# Editing a minibinder against a Zn(2+)-responsive transcriptional regulator

The starting design is a 71-residue minibinder, modelled with its first helix lying against a Zn(2+)-responsive transcriptional regulator from Gammaproteobacteria.

Target sequence: MQRIGELAGACGIKPDTLRFYEKNGLLNPVNRSPKGYRLYSEEDAQQLRFILRAKAMGFSLSDIRELLNIEASRSDWVCADVKGMVEAKVDELQTKIDEMIRLRDSLQTLADACCGGAESAIHCSILDTLETK

Starting binder: QSATVERLSIFDYRITINFRGRDYTFPVTIKNVLIPVEDVVAWLAFKIEDRYDNGEEDKISKIPFKDSDLQ

A model of the two together, with the target as the first chain:
């Protein structure tokens, strides 16, 4: 059994982040100390690690809640349901990749508009472009 | 509670959250593409309620967001 500061520290997150996950129903510690403080079991700690691994893959809180529901009731689900969730996440990530590519291309166009010489920065076309917008 | 999200640029948002009849507006930069904006909205709503419940209503407008809050 661990207190909030011990569990948060062991997982490398802030205590407020842990409270936030509880508020959003991702974690439901039921144990309390005699003074009423939250106590986290090893099962609670393992569920937090699952949450953090899913966060590291870019899953939203709502995605993680759904993943936790599937984990709790595996017999009610088929593998295709989980695959569909992952494929949707891949598509979301692809959209973000495409946005980053467009940003890179815009920056390259801006860089190509400048000679890159030894001119004073007072007359830099890149800086002039950034200042007008 | 209700929320509106205005995307100002690829990384910058203006998030407005109505809490108990009052609008709170936060400028937010989200540079980690793995953090969904809806999670930032949820986190801000949580922090607003937390400060309200602790009698820190005067600090609600000063709630910062950093990517590390959701990592």
């Amino acid at each position: 059994m661990q207190r909030i500061g011990e569990l948060a520290g062991a997982c490398g997150i802030k205590p407020d982040t842990l409270r936030f996950y509880e508020k959003n129903g991702l974690l439901n510690p039921v144990n309390r100390s005699p003074k009423g403080y939250r106590l986290y079991s090893e099962e609670d700690a393992q569920q937090l690690r699952f949450i953090l691994r899913a966060k590291a893959m870019g899953f939203s809180l709502s995605d993680i809640r759904e993943l936790l529901n599937i984990e709790a009731s595996r017999s009610d689900w088929v593998c295709a349901d989980v695959k569909g969730m992952v494929e949707a996440k891949v598509d979301e990530l692809q959209t973000k990749i495409d946005e980053m590519i467009r940003l890179r291309d815009s920056l390259q166009t801006l860089a190509d508009a400048c000679c890159g010489g030894a001119e004073s920065a007072i007359h830099c076309s890149i800086l002039d472009t950034l200042e007008t917008k | 509670q209700s929320a509106t999200v205005e995307r100002l640029s690829i990384f910058d948002y203006r998030i407005t959250i109505n809490f108990r009849g009052r609008d709170y507006t936060f400028p937010v930069t989200i540079k980690n593409v793995l953090i969904p904006v809806e999670d930032v909205v949820a986190w801000l709503a949580f922090k607003i309620e937390d400060r309200y419940d602790n009698g820190e209503e005067d600090k609600i407008s000063k709630i910062p967001f950093k990517d590390s809050d959701l990592q």

On that helix, Ala42, Trp43 and Phe46 gather around the target's Phe20, while Asp39, Lys47, Glu49 and Asp50 form salt bridges with the target's Lys55, Asp16, Lys23 and Arg19, respectively. Binder Arg7, Ile10 and Phe11 meet a target helix bearing Glu99, Met100 and Leu103. The loop before the binder's helix passes target Gly58 and Ser60, and the binder's tail reaches target Lys14, Thr17 and Phe20.

All structures and effects here come from comparing computer predictions, and none is measured.

## P36N, D50E and L70M

This variant is predicted to be helpful and becomes the running best. In the binder's loop, Asn36 keeps proline's contact with target Ser60 and adds a hydrogen bond to the Gly58 backbone. Glu50 still pairs with target Arg19, though close to the like-charged Asp16. Met70 trades leucine's contact with target Phe20 for a backbone hydrogen bond to Lys55, whose salt bridge to binder Asp39 disappears. The gain cannot be assigned to one edit.

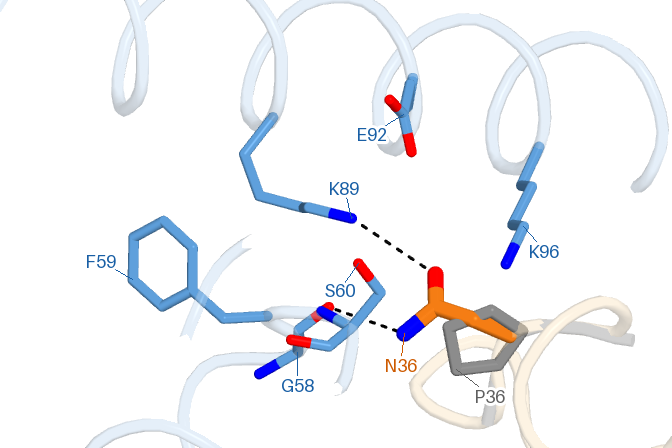
P36N, with the old side chain in gray, the new one in orange, and target residues including Gly58 and Ser60 in blue. Throughout, dashed lines are the polar contacts of just the one model drawn; the description keeps to bonds found in a majority of the models.

## L34M, N36L and K47E

These edits are predicted to be harmful. Binder Met34, like leucine, only grazes the target. Leu36 has no polar side chain to bond with target Gly58, and Glu47 replaces the salt bridge to target Asp16 with a matching negative charge. Either loss could explain the decline.

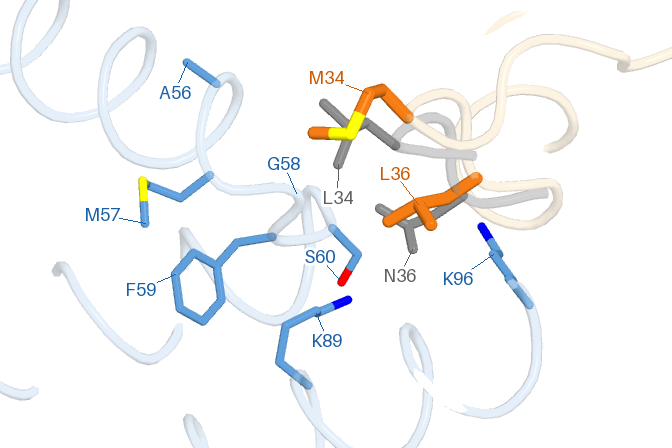
N36L and L34M beside target Ala56 through Ser60.

## N36H and D69A

The pair is predicted to be harmless, with no gain, so the running best stands. Binder His36 preserves the bond to target Gly58, suggesting that another hydrogen-bond donor can serve here. Ala69 gives up a salt bridge to target Lys14, while binder Gln71 gains backbone bonds to Lys14 and Thr17, perhaps compensating.

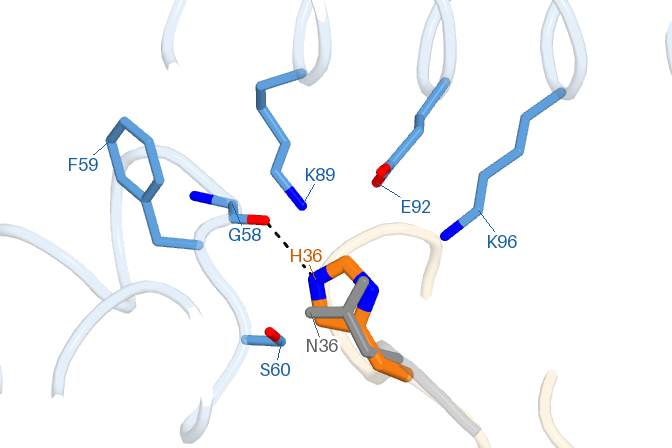
N36H near target Gly58, Phe59 and Ser60.

## A42L and D67E

Predicted to be helpful, both edits are carried forward. On the binder's helix, alanine reaches only target Phe20, whereas Leu42 also reaches Leu61. Position 67 has no lasting target contact either way. Fuller hydrophobic packing is the likelier explanation, although A42L is not tested alone.

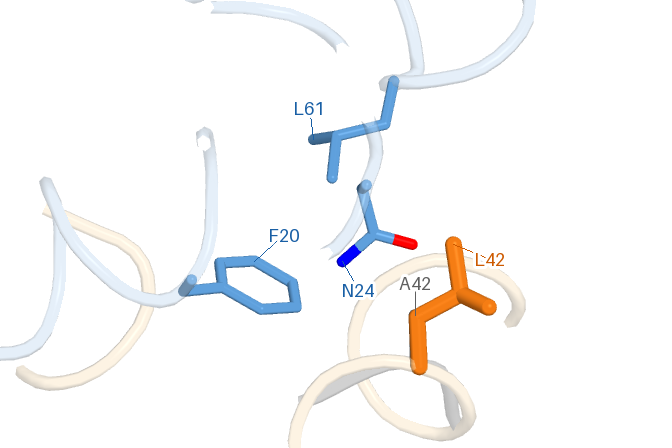
A42L among target Phe20, Asn24 and Leu61.

## V33D and M70S

This combination is predicted to be very harmful. The binder's backbone bonds at these positions, to target Lys96 and Lys55, both survive. However, Asp33 loses valine's packing against Lys96, and Ser70 is much smaller and more polar than methionine. Backbone bonds alone seem insufficient.

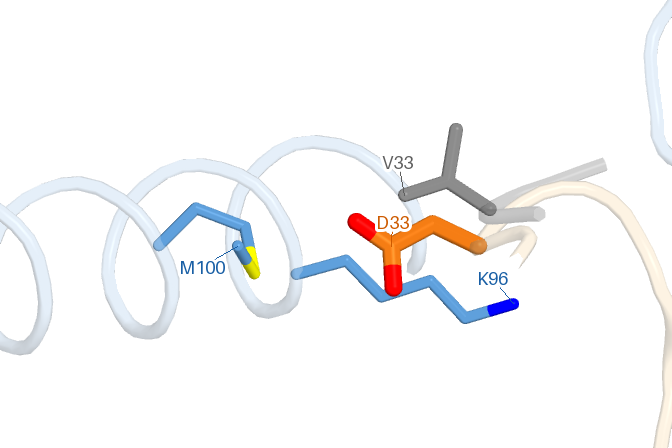
V33D beside target Lys96 and Met100.

## R7N and K47I

The prediction for these edits is harmful. Both remove a positive charge from the binder: Asn7, on the first strand, loses the salt bridge to target Glu99, and Ile47 loses the one to target Asp16. Neither finds a new partner, which plausibly explains the setback.

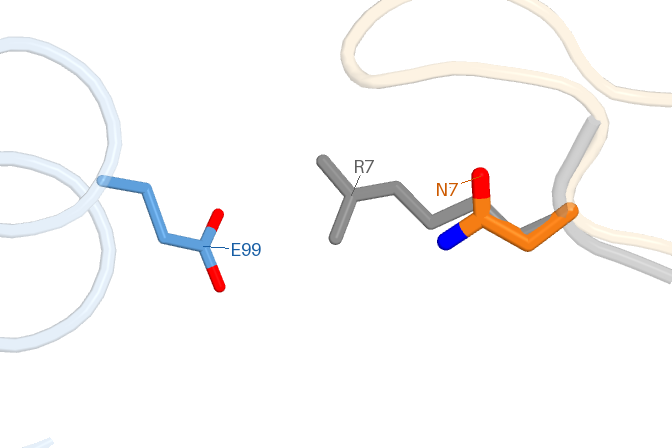
R7N opposite target Glu99.

## R7M and F46H

Together these are predicted to be very harmful. Uncharged binder Met7 merely brushes target Glu99. His46 bonds to target Asp16 and stays on Phe20, but loses phenylalanine's packing against Arg19 and Lys23. A smaller, more polar ring probably covers their long hydrocarbon stems less well.

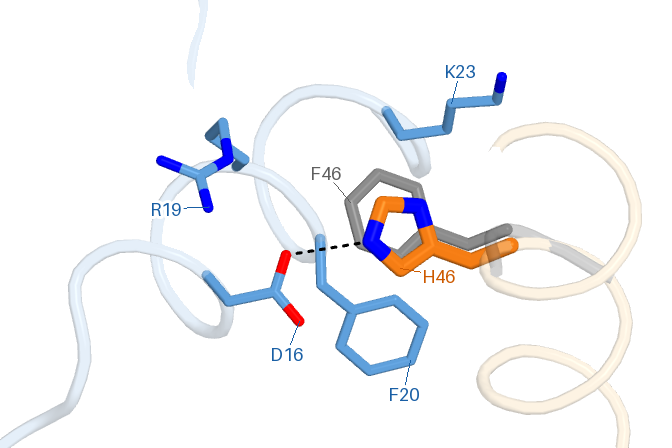
F46H facing target Asp16, Arg19, Phe20 and Lys23.

## L34K and E38Q

The variant is predicted to be harmful. Binder Lys34 improves on leucine's glancing contact, packing against target Ala56 and Gly58 and bonding to the Ala56 backbone. But Gln38 loses glutamate's hydrogen bonds to target Ser60 and Ser62, and binder Asn36 lets go of Gly58. A charged carboxylate may suit those serine hydroxyls better than an amide.

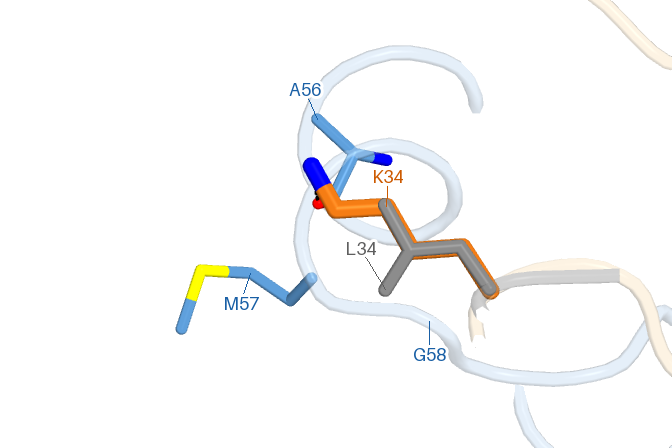
L34K alongside target Ala56, Met57 and Gly58.

## R7K and F46W

These edits are predicted to be helpful and join the running best. Binder Lys7 retains the salt bridge to target Glu99. Trp46 keeps phenylalanine's contacts with target Arg19, Phe20 and Lys23 and extends to Asp16, while binder Ser68 and Gln71 gain backbone bonds to target Lys14. The broader ring is a plausible contributor, but its effect is not isolated.

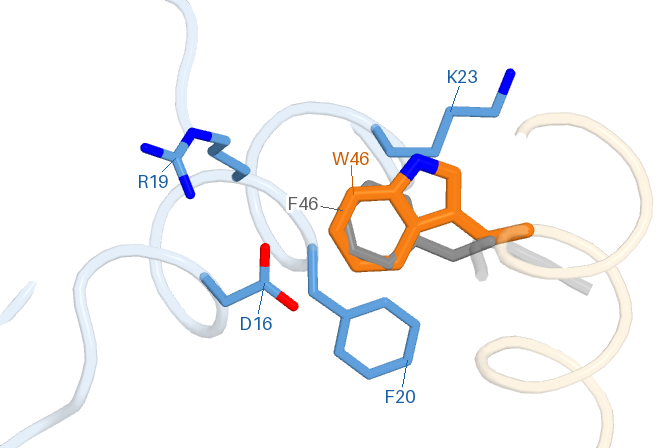
F46W against target Asp16, Arg19, Phe20 and Lys23.

## L42W and W43E

This pair is predicted to be very harmful. Binder Trp42 touches target Phe20 but, despite its size, loses Leu61. Glu43 puts a charge where tryptophan lay against Phe20, and hardly reaches that ring. Binder Trp46 and Lys47 also lose target Asp16, suggesting a disturbance along the helix.

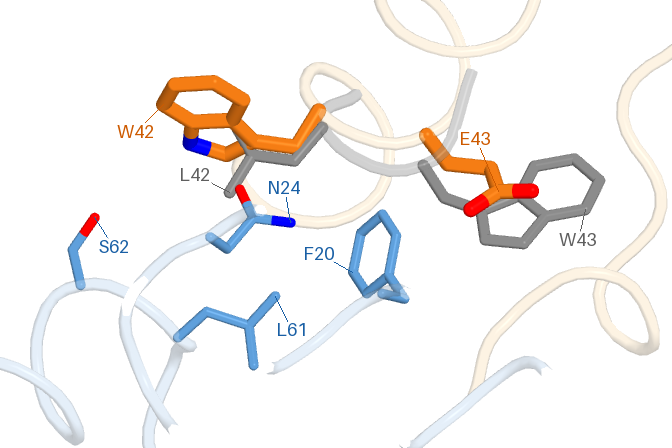
L42W and W43E near target Phe20, Asn24, Leu61 and Ser62.

## V33Q and M70R

The predicted effect is very harmful. Binder Gln33, like aspartate earlier, keeps the backbone bond to target Lys96 but loses the packing. Met70 now rests on target Phe20 in the running best, and Arg70 forfeits both that contact and the bond to Lys55. A positive charge probably fits poorly between an aromatic ring and a lysine.

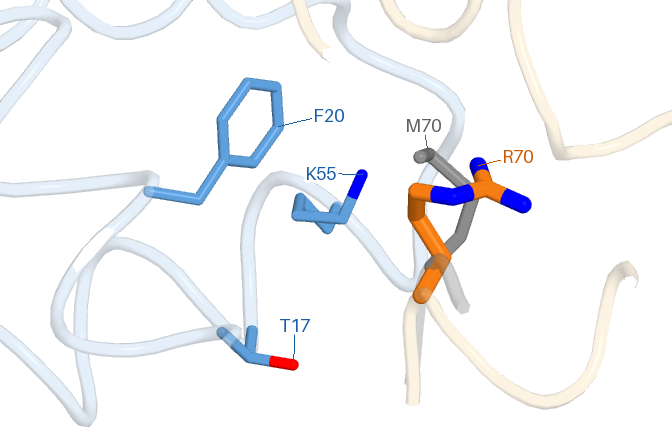
M70R near target Thr17, Phe20 and Lys55.

## L34T, D39L and W43F

These edits are predicted to be very harmful, and the binder can no longer be placed reliably, so the new contacts are unknown. Leucine cannot reproduce a side-chain hydrogen bond from binder Asp39 to the target's Leu61 backbone, and phenylalanine offers target Phe20 less surface than Trp43. Both are possible causes, and L34T cannot be excluded.

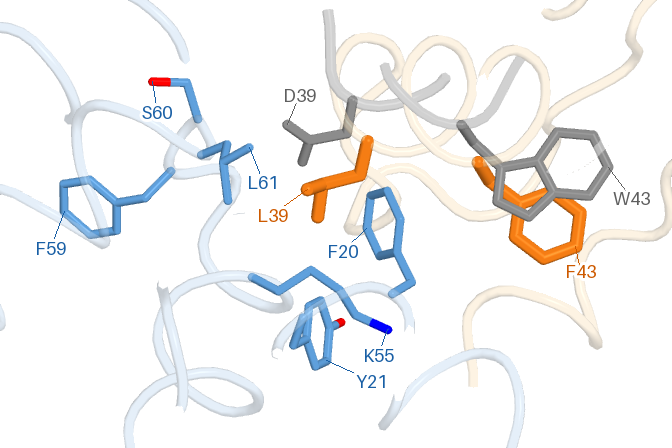
D39L and W43F with target residues including Phe20, Ser60 and Leu61.

## I35V and E38I

The variant is predicted to be very harmful. Binder position 35 only skims target Lys96 with either side chain. Nonpolar Ile38 loses the bonds to target Ser60 and Ser62, and binder Asn36 again releases Gly58. The same losses accompany E38Q, suggesting that Glu38 steadies this region.

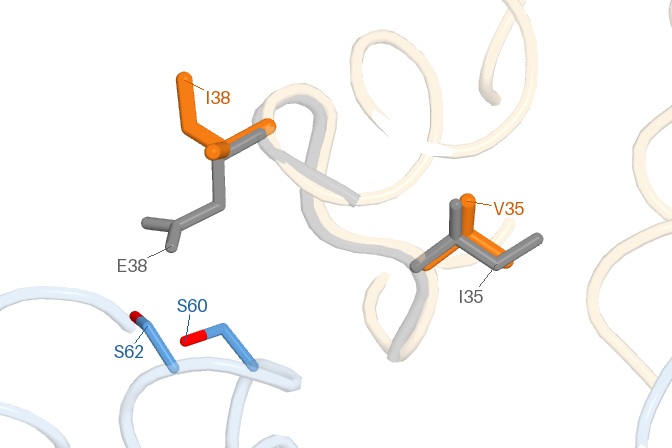
E38I and I35V with target Ser60 and Ser62.

## S68D and M70W

Changing the tail this way is predicted to be very harmful. Binder Asp68 keeps the backbone bond to target Lys14 but adds no salt bridge. Trp70 stays on target Phe20 yet loses the bond to Lys55, and binder Gln71 loses its bond to target Thr17. The bulky ring may displace the tail.

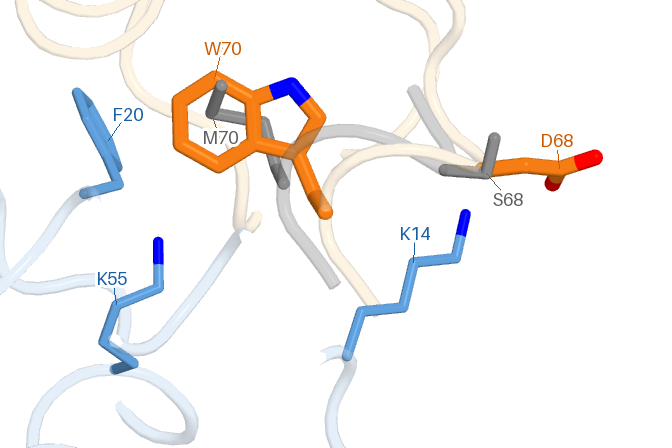
M70W and S68D near target Lys14, Phe20 and Lys55.

## K66P and M70L

This combination is predicted to be very harmful. Binder Leu70 touches target Phe20 but lacks the bond to Lys55, as in the starting design. Position 66 has no lasting target contact before or after, although proline restricts the backbone and could redirect the tail.

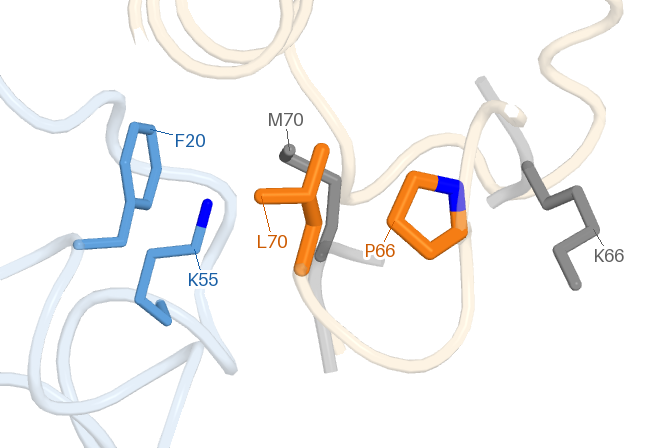
M70L and K66P with target Phe20 and Lys55.

## D39N, K47R and S68G

These edits are predicted to be very harmful. Binder Asn39, Arg47 and Gly68 retain their respective links to target Leu61, Asp16 and Lys14. Arg47 does approach the like-charged target Arg19, and binder Met70 leaves target Phe20, but the contacts do not clearly explain so large a drop.

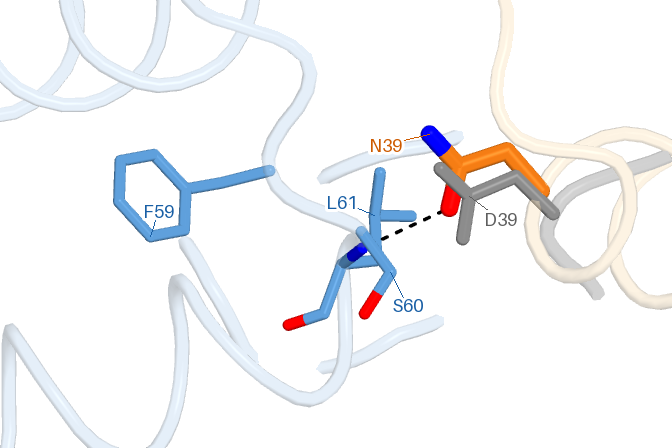
D39N beside target Phe59, Ser60 and Leu61.

## The resulting design

The best design carries R7K, P36N, A42L, F46W, D50E, D67E and L70M. It is predicted to bind much better than the starting design, with a confidently modelled interface.

Final binder: QSATVEKLSIFDYRITINFRGRDYTFPVTIKNVLINVEDVVLWLAWKIEERYDNGEEDKISKIPFKESDMQ

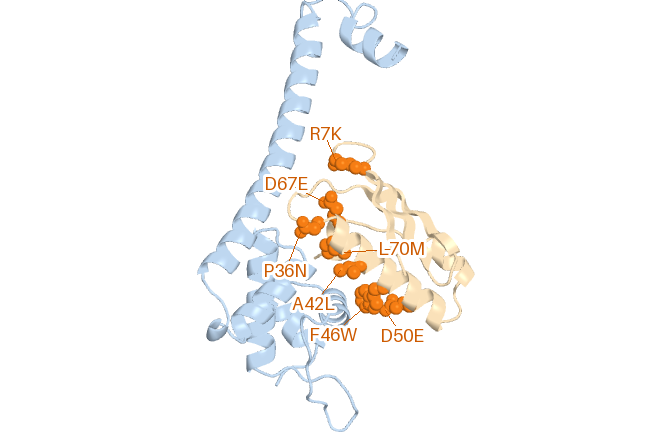
The final complex, with the target in pale blue, the binder in pale orange and the changed side chains as orange spheres.

## What the target wants

Since the edits come in groups, each single-position preference is an inference. The predictions favor hydrophobic cover for target Phe20: leucine at binder position 42, which also reaches target Leu61, tryptophans at 43 and 46, and flexible methionine at 70. Valine at binder position 33 supplies packing against target Lys96, and Ile10 covers target Met100 and Leu103.

Around that packing, they favor a hydrogen-bond donor at binder position 36 for target Gly58, glutamate at 38 for target Ser60 and Ser62, and aspartate at 39 for the target's Leu61 backbone. Lysines at binder positions 7 and 47 complement target Glu99 and Asp16, while binder Glu49, never varied, pairs with target Lys23.

The predictions argue against removing the positive charges at binder positions 7 and 47, making 33, 43 or 46 more polar, enlarging 42 to tryptophan, or replacing Glu38, Asp39 or Met70.